# Side-chain changes in a minibinder against a DUF2314 protein

The starting design was an 80-residue helical minibinder laid against a largely helical site on a DUF2314 domain-containing protein from Flavobacteriales. All structures and binding outcomes here were predicted by computation, and none came from an assay.

Target sequence: MKKTIIFAFLGLIILGSCKDSRENAVDAYKAVDKQKQEEIILDSLGQVANSSFADFRKAFAEQKEGTSNFFVKEKYVNDANREEHLWIRDITAKGDTLYGVVDSKPRVTNKVKHNDTIVIDPARISDWMYYDNGKLVGGFSLRYERSKLSVEEQKEFDEKYNVSFE

Starting binder: SALEKLRFFLKSLKVVIEILPSSSSKSYNESALKQLKSFEKEIEEKEKESDDEEIEEIKKAFEKFKQSAPVKKLLKLSSN

Co-folded model of the target and the binder:
């Protein structure tokens, strides 16, 4: 029915652990709510990436001067409906089929392993990117992650990826 | 709740449109616009089903977002 505010002075450590039971419950609720919001954001970004994959294919086929670092991100779902997104590097083509190498170490899926050569499955695409004269094209999930960082952290992020997000 | 999902959808729509690359392609813009229109349709359907005050608040926030610079930019790019 109604939740009673629990005043938890007992067992508090002088090191400033001052949260009570009500505050911990609020924090847990906020964490679940934030996770739901994140899932919907990433799903919406994945739709943009999947819908625009033809742009990636065209750029890869043409490979105009100044373009490099072509990556695809694929979504994998295990038998427990847990989702995992893996970056795929070293993209190659044979006819209309794209291949790549799993760049990440999977933590959830057992369908692929780090450094496996796989066929790129268009239905799994949840992001893609390439560099065009030092500017990032695509990379919607990276742009979102960057948008959550402070200005100082964004500078470190941009240096890590060695690219302009502008 | 279903209204909670609409609030989450509105926030995700803002992210998608606000992070679009400055030199976004036609396919990027079309996908983002499709999501905008899908949200508009969904809120209109909910409005027909209920006169809940929360629906009006969500609709007001959406109308304000449609007037924002990122949406105006998207609409201009999509008309080319």
């Amino acid at each position: 029915m109604k939740k009673t505010i629990i005043f938890a002075f007992l067992g508090l450590i002088i090191l400033g652990s001052c949260k009570d039971s009500r505050e911990n419950a609020v924090d847990a609720y906020k964490a679940v709510d934030k996770q739901k919001q994140e899932e919907i954001i990433l799903d919406s970004l994945g739709q943009v990436a999947n819908s625009s994959f033809a742009d990636f294919r065209k750029a890869f086929a043409e490979q105009k001067e100044g373009t490099s670092n072509f990556f695809v991100k694929e979504k994998y779902v295990n038998d427990a409906n847990r989702e995992e997104h893996l970056w795929i590097r070293d993209i190659t083509a044979k006819g209309d089929t794209l291949y790549g190498v799993v760049d990440s170490k999977p933590r959830v899926t057992n369908k692929v392993k780090h450094n496996d050569t796989i066929v790129i499955d268009p239905a799994r695409i949840s992001d893609w990117m390439y560099y065009d004269n030092g500017k990032l094209v695509g990379g919607f999930s990276l742009r979102y992650e960057r948008s959550k960082l402070s200005v100082e952290e964004q500078k470190e992020f941009d240096e890590k990826y060695n690219v302009s997000f502008e | 709740s279903a209204l909670e999902k609409l609030r989450f959808f509105l926030k995700s729509l803002k992210v998608v449109i606000e992070i679009l690359p400055s030199s976004s392609s036609k396919s990027y813009n079309e996908s983002a616009l499709k999501q905008l229109k899908s949200f508009e349709k969904e809120i209109e359907e909910k409005e027909k089903e209920s006169d809940d005050e929360e629906i009006e608040e969500i609709k007001k926030a959406f109308e304000k977002f449609k007037q924002s610079a990122p949406v105006k930019k998207l609409l201009k790019l999509s008309s080319n």

The binder's first helix ran along the target from Asp33 to Leu45 and reached Phe140, Arg143 and Tyr144. A loop and the second helix covered target Val48, Ser52 and Asp55. Each mutant was compared with the parent sequence, meaning the best design up to that point.

## 1. Ser31Ile

Binder Ser31, in the second helix, rested against target Val48. What Ser31Ile produced was weaker predicted binding.

Isoleucine reached target Val48, Ser51 and Ser52, but contacts shifted elsewhere: binder Ser27 left target Ser52, and binder Phe8 lost its backbone hydrogen bond to target Gln37. The branched side chain may have disturbed the fit, and serine stayed.

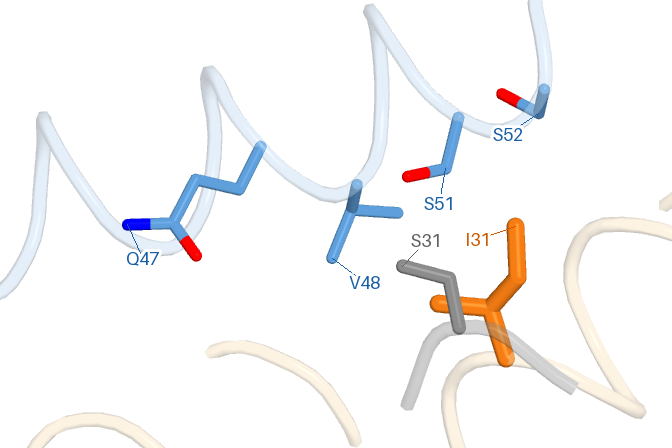
Ser31Ile beside target Gln47, Val48, Ser51 and Ser52, with the old side chain gray, the new one orange and target residues blue. In every panel, a dashed line is a polar contact in that particular model; the text goes by what most predictions agree on, which may be fewer bonds.

## 2. Lys5Glu

Binder Lys5, early in the first helix, had no stable contact with the target. Lys5Glu appeared to help predicted binding and entered the parent sequence.

Glutamate made no stable contact either. Removing a positive charge may have eased repulsion from target Lys36, though the contacts did not establish this.

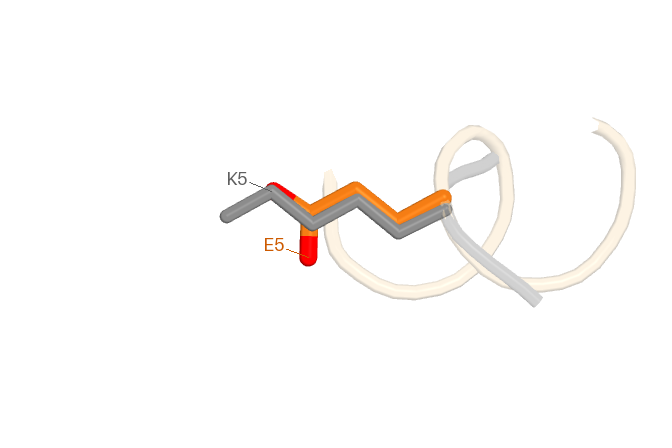
Lys5Glu, with no target residue near enough to draw.

## 3. Ser78Ala

Binder Ser78, in the fourth helix, lay away from the interface. Predicted binding after Ser78Ala was on par with that of the parent sequence.

Alanine was also out of contact, which probably explains the indifference. Serine was retained.

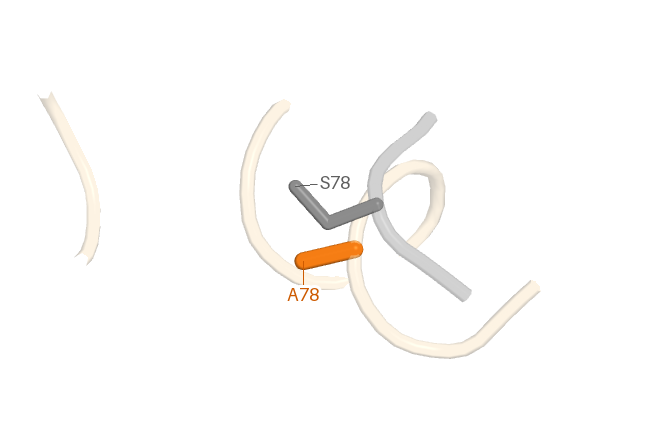
Ser78Ala, with no target residue within drawing distance.

## 4. Ile19Asn

Binder Ile19, late in the first helix, nestled against target Leu45, Phe140 and Arg143. Under Ile19Asn, modelled binding was severely impaired.

Asparagine only grazed target Arg143 and Ser147, and binder Tyr28 lost a contact with target Trp128. A polar amide was probably a poor substitute for hydrocarbon on this greasy patch. Isoleucine stayed.

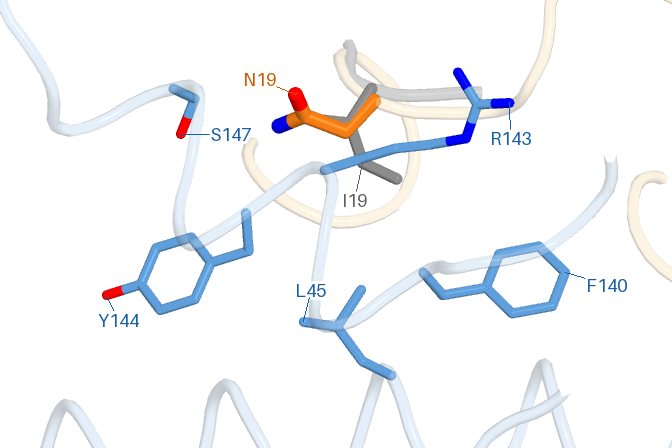
Ile19Asn among target Leu45, Phe140, Arg143, Tyr144 and Ser147.

## 5. Ser12Ala

Binder Ser12, midway along the first helix, touched target Ile40 and Ile41 and hydrogen-bonded to target Ser44. Ser12Ala was predicted to benefit binding and was carried forward.

Alanine gave up the hydrogen bond but kept both isoleucine contacts, while binder Val15 gained target Leu45. A methyl group likely suited these nonpolar neighbours better than a hydroxyl, and alanine also favors helices.

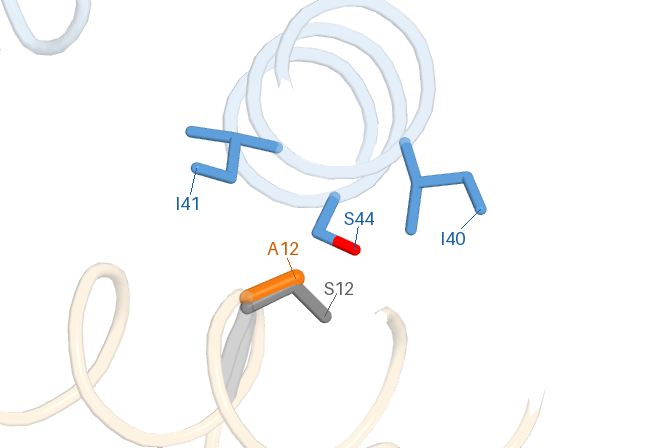
Ser12Ala facing target Ile40, Ile41 and Ser44.

## 6. Phe9Met

Binder Phe9, in the first helix, leaned on target Ile40. The Phe9Met mutant kept the predicted binding strength of the parent sequence.

Methionine only brushed that isoleucine, suggesting that the ring's contact contributed little. Phenylalanine remained.

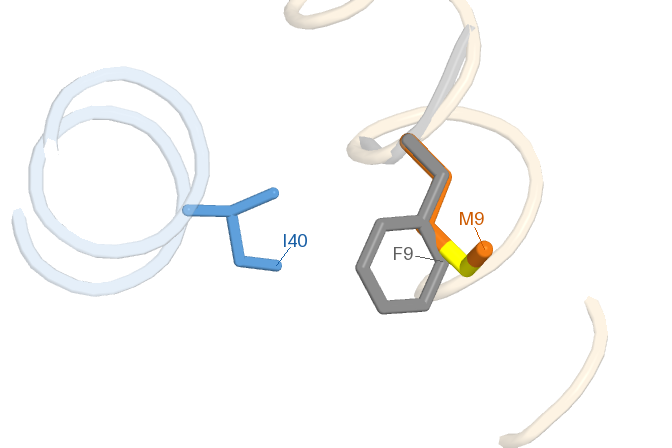
Phe9Met near target Ile40, with the old binder superimposed on the new pose.

## 7. Tyr28Val

Binder Tyr28, in the second helix, contacted target Ser52, Trp128 and Phe140. Tyr28Val produced tighter predicted binding and joined the parent sequence.

Valine kept target Phe140 and exchanged the other partners for target Val48. A compact nonpolar group may have fitted between these hydrophobic residues more comfortably than a long, hydroxyl-tipped ring.

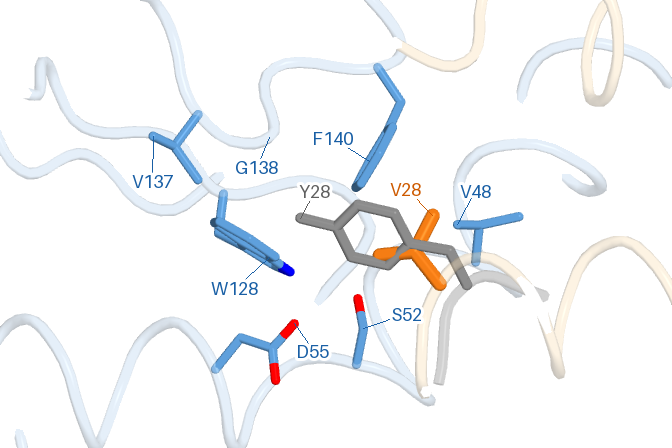
Tyr28Val amid target Val48, Ser52, Asp55, Trp128, Val137, Gly138 and Phe140.

## 8. Glu5Ser

By now, binder Glu5 lay against target Lys36 and formed a salt bridge with it. Glu5Ser looked neutral for predicted binding.

Serine made no lasting contact, so the salt bridge seemed dispensable. The earlier gain may have come more from removing lysine than from adding glutamate, which nevertheless stayed.

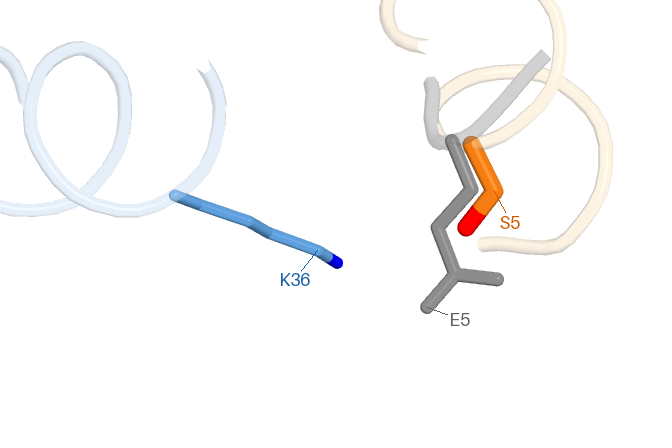
Glu5Ser beside target Lys36.

## 9. Ser25Tyr

Binder Ser25, in the loop after the first helix, hydrogen-bonded to target Asp55. After Ser25Tyr, computed binding was level with that of the parent sequence.

Tyrosine lay against target Asp55 and Trp128 and hydrogen-bonded to target Tyr130. These gains may simply have offset the lost bond. Serine was kept.

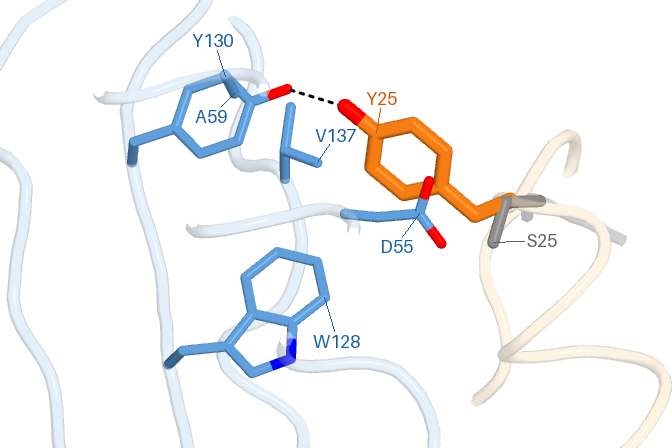
Ser25Tyr near target Asp55, Ala59, Trp128, Tyr130 and Val137.

## 10. Ser31Ile

In the current parent sequence, binder Ser31 touched target Val48 and also hydrogen-bonded to target Ser51. Predicted binding under Ser31Ile was preserved this time.

Isoleucine again met target Val48, Ser51 and Ser52. Binder Leu20 and Ser23 gained contacts, while binder Ser27, Val28 and Gln35 lost some, perhaps an even trade. The effect of this change apparently depended on the surrounding sequence. Serine remained.

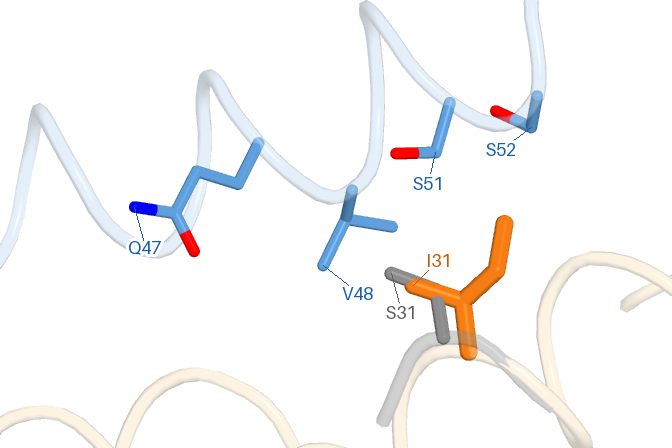
Ser31Ile with target Gln47, Val48, Ser51 and Ser52.

## 11. Phe8Leu

Binder Phe8, in the first helix, covered target Asp33, Lys36, Gln37 and Ile40, with a backbone hydrogen bond to Gln37. Phe8Leu was predicted to be neutral for binding.

Leucine kept all of this except the Asp33 contact, and binder Leu20 gained target Phe140. An aromatic ring therefore seemed optional, though phenylalanine stayed.

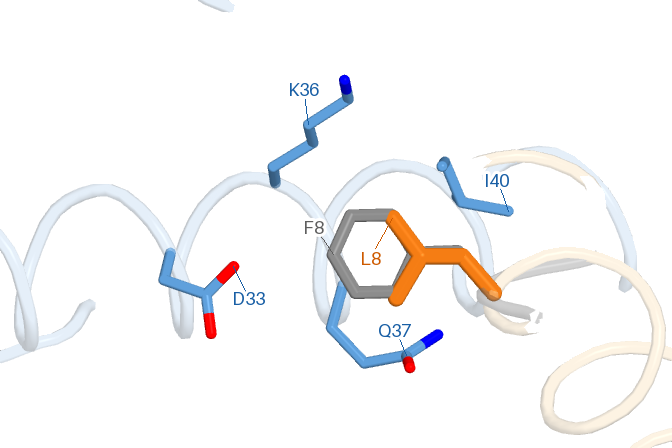
Phe8Leu against target Asp33, Lys36, Gln37 and Ile40.

## 12. Lys11Ile

Binder Lys11, in the first helix, lay alongside target Gln37. The Lys11Ile mutant matched the parent sequence in modelled binding strength.

Isoleucine made the same contact, suggesting that the positive charge mattered little. Lysine was retained.

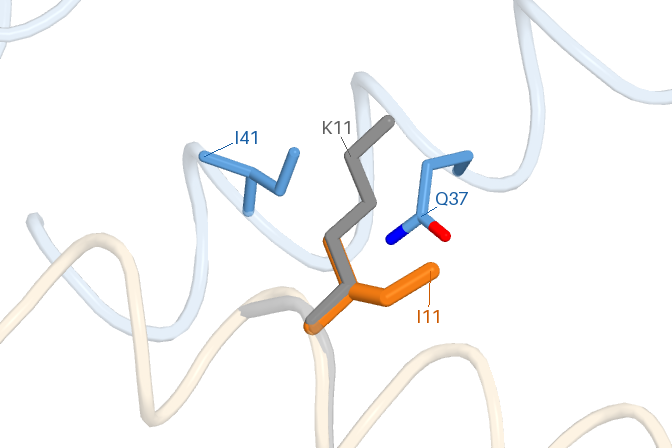
Lys11Ile near target Gln37 and Ile41.

## 13. Arg7His

Binder Arg7, in the first helix, only skimmed target Gln37. Arg7His left predicted binding essentially unaltered.

Histidine was just as marginal, so the position probably lay too far out to matter. Arginine stayed.

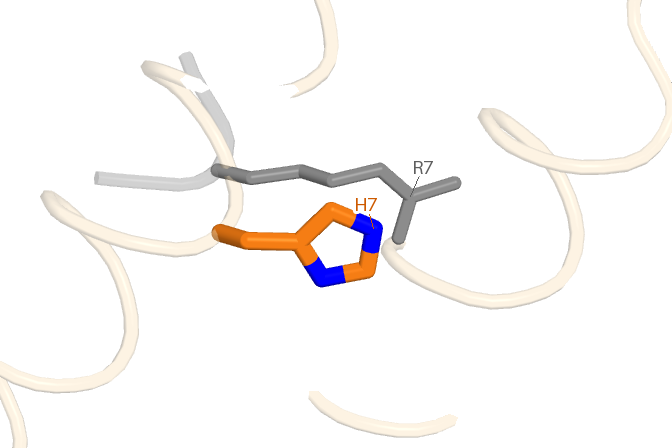
Arg7His, with no target residue close enough to show.

## 14. Pro21Asn

Binder Pro21, in the loop just beyond the first helix, pressed against target Arg143. Pro21Asn appeared to hurt predicted binding badly.

Asparagine held no stable contact. Binder Ile19 traded target Phe140 for Tyr144, binder Leu20 moved onto target Val48 and Phe140, and binder Val15 and Glu5 lost target Leu45 and Lys36, respectively. Proline's rigid ring probably both supplied a contact and positioned the end of the helix. It was kept.

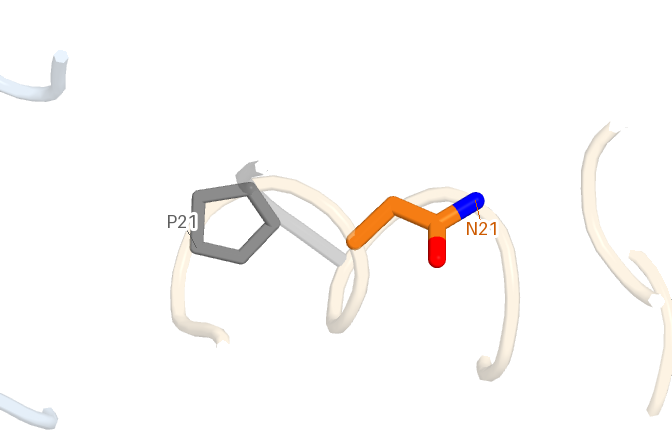
Pro21Asn, with the old binder overlaid on the new pose and no target residue near enough to draw.

## 15. Ser31Met

Binder Ser31 still contacted target Val48 and hydrogen-bonded to target Ser51. Predicted binding after Ser31Met was comparable to that of the parent sequence.

Methionine spread over target Gln47, Val48 and Ser51, and binder Gln35 gained a hydrogen bond to target Gln47. These additions may only have compensated for serine's lost bond, and the change was not adopted.

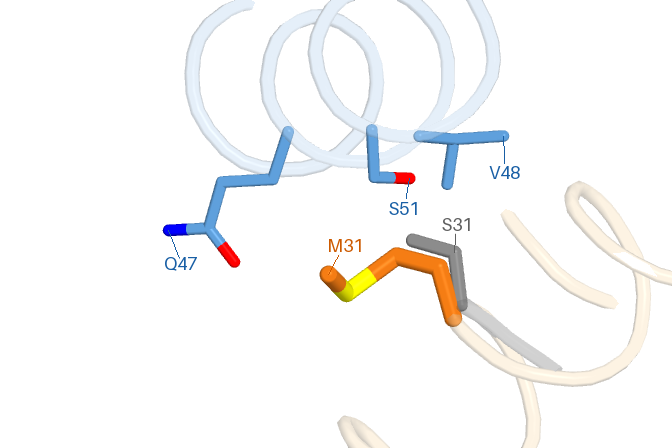
Ser31Met beside target Gln47, Val48 and Ser51.

## What the target wants from a binder

The best design combined Lys5Glu, Ser12Ala and Tyr28Val. Its interface was modelled with confidence, and its predicted binding was far better than at the start.

Final binder: SALEELRFFLKALKVVIEILPSSSSKSVNESALKQLKSFEKEIEEKEKESDDEEIEEIKKAFEKFKQSAPVKKLLKLSSN

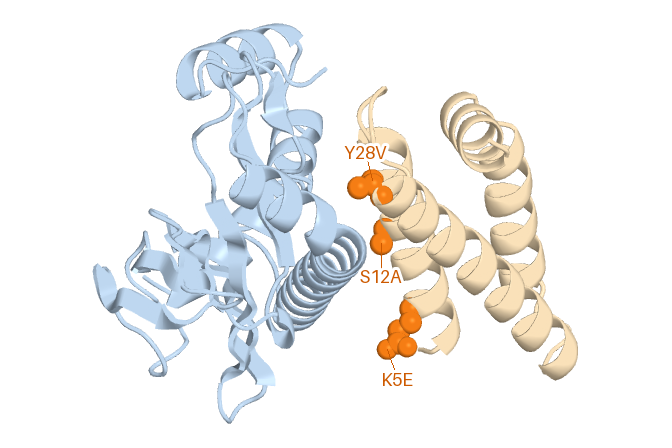
The final complex, with the target pale blue, the binder pale orange and side chains that differ from the start as orange spheres.

The predictions favored a closely fitted nonpolar interface: Ile19 against target Leu45, Phe140 and Arg143, rigid Pro21 against target Arg143, small Ala12 against target Ile40 and Ile41, and compact Val28 against target Val48 and Phe140. Binder Val15 and Val16 added to this surface, and binder Ser27 and Gln35 supplied hydrogen bonds, but none was varied.

Binder positions 7, 8, 9, 11, 25 and 78 tolerated the substitutions tried, while extra bulk at 31 brought no predicted gain. The predictions argued against lysine at binder position 5, a hydroxyl at 12, tyrosine at 28 and, above all, trading Ile19 or Pro21 for a polar residue such as asparagine.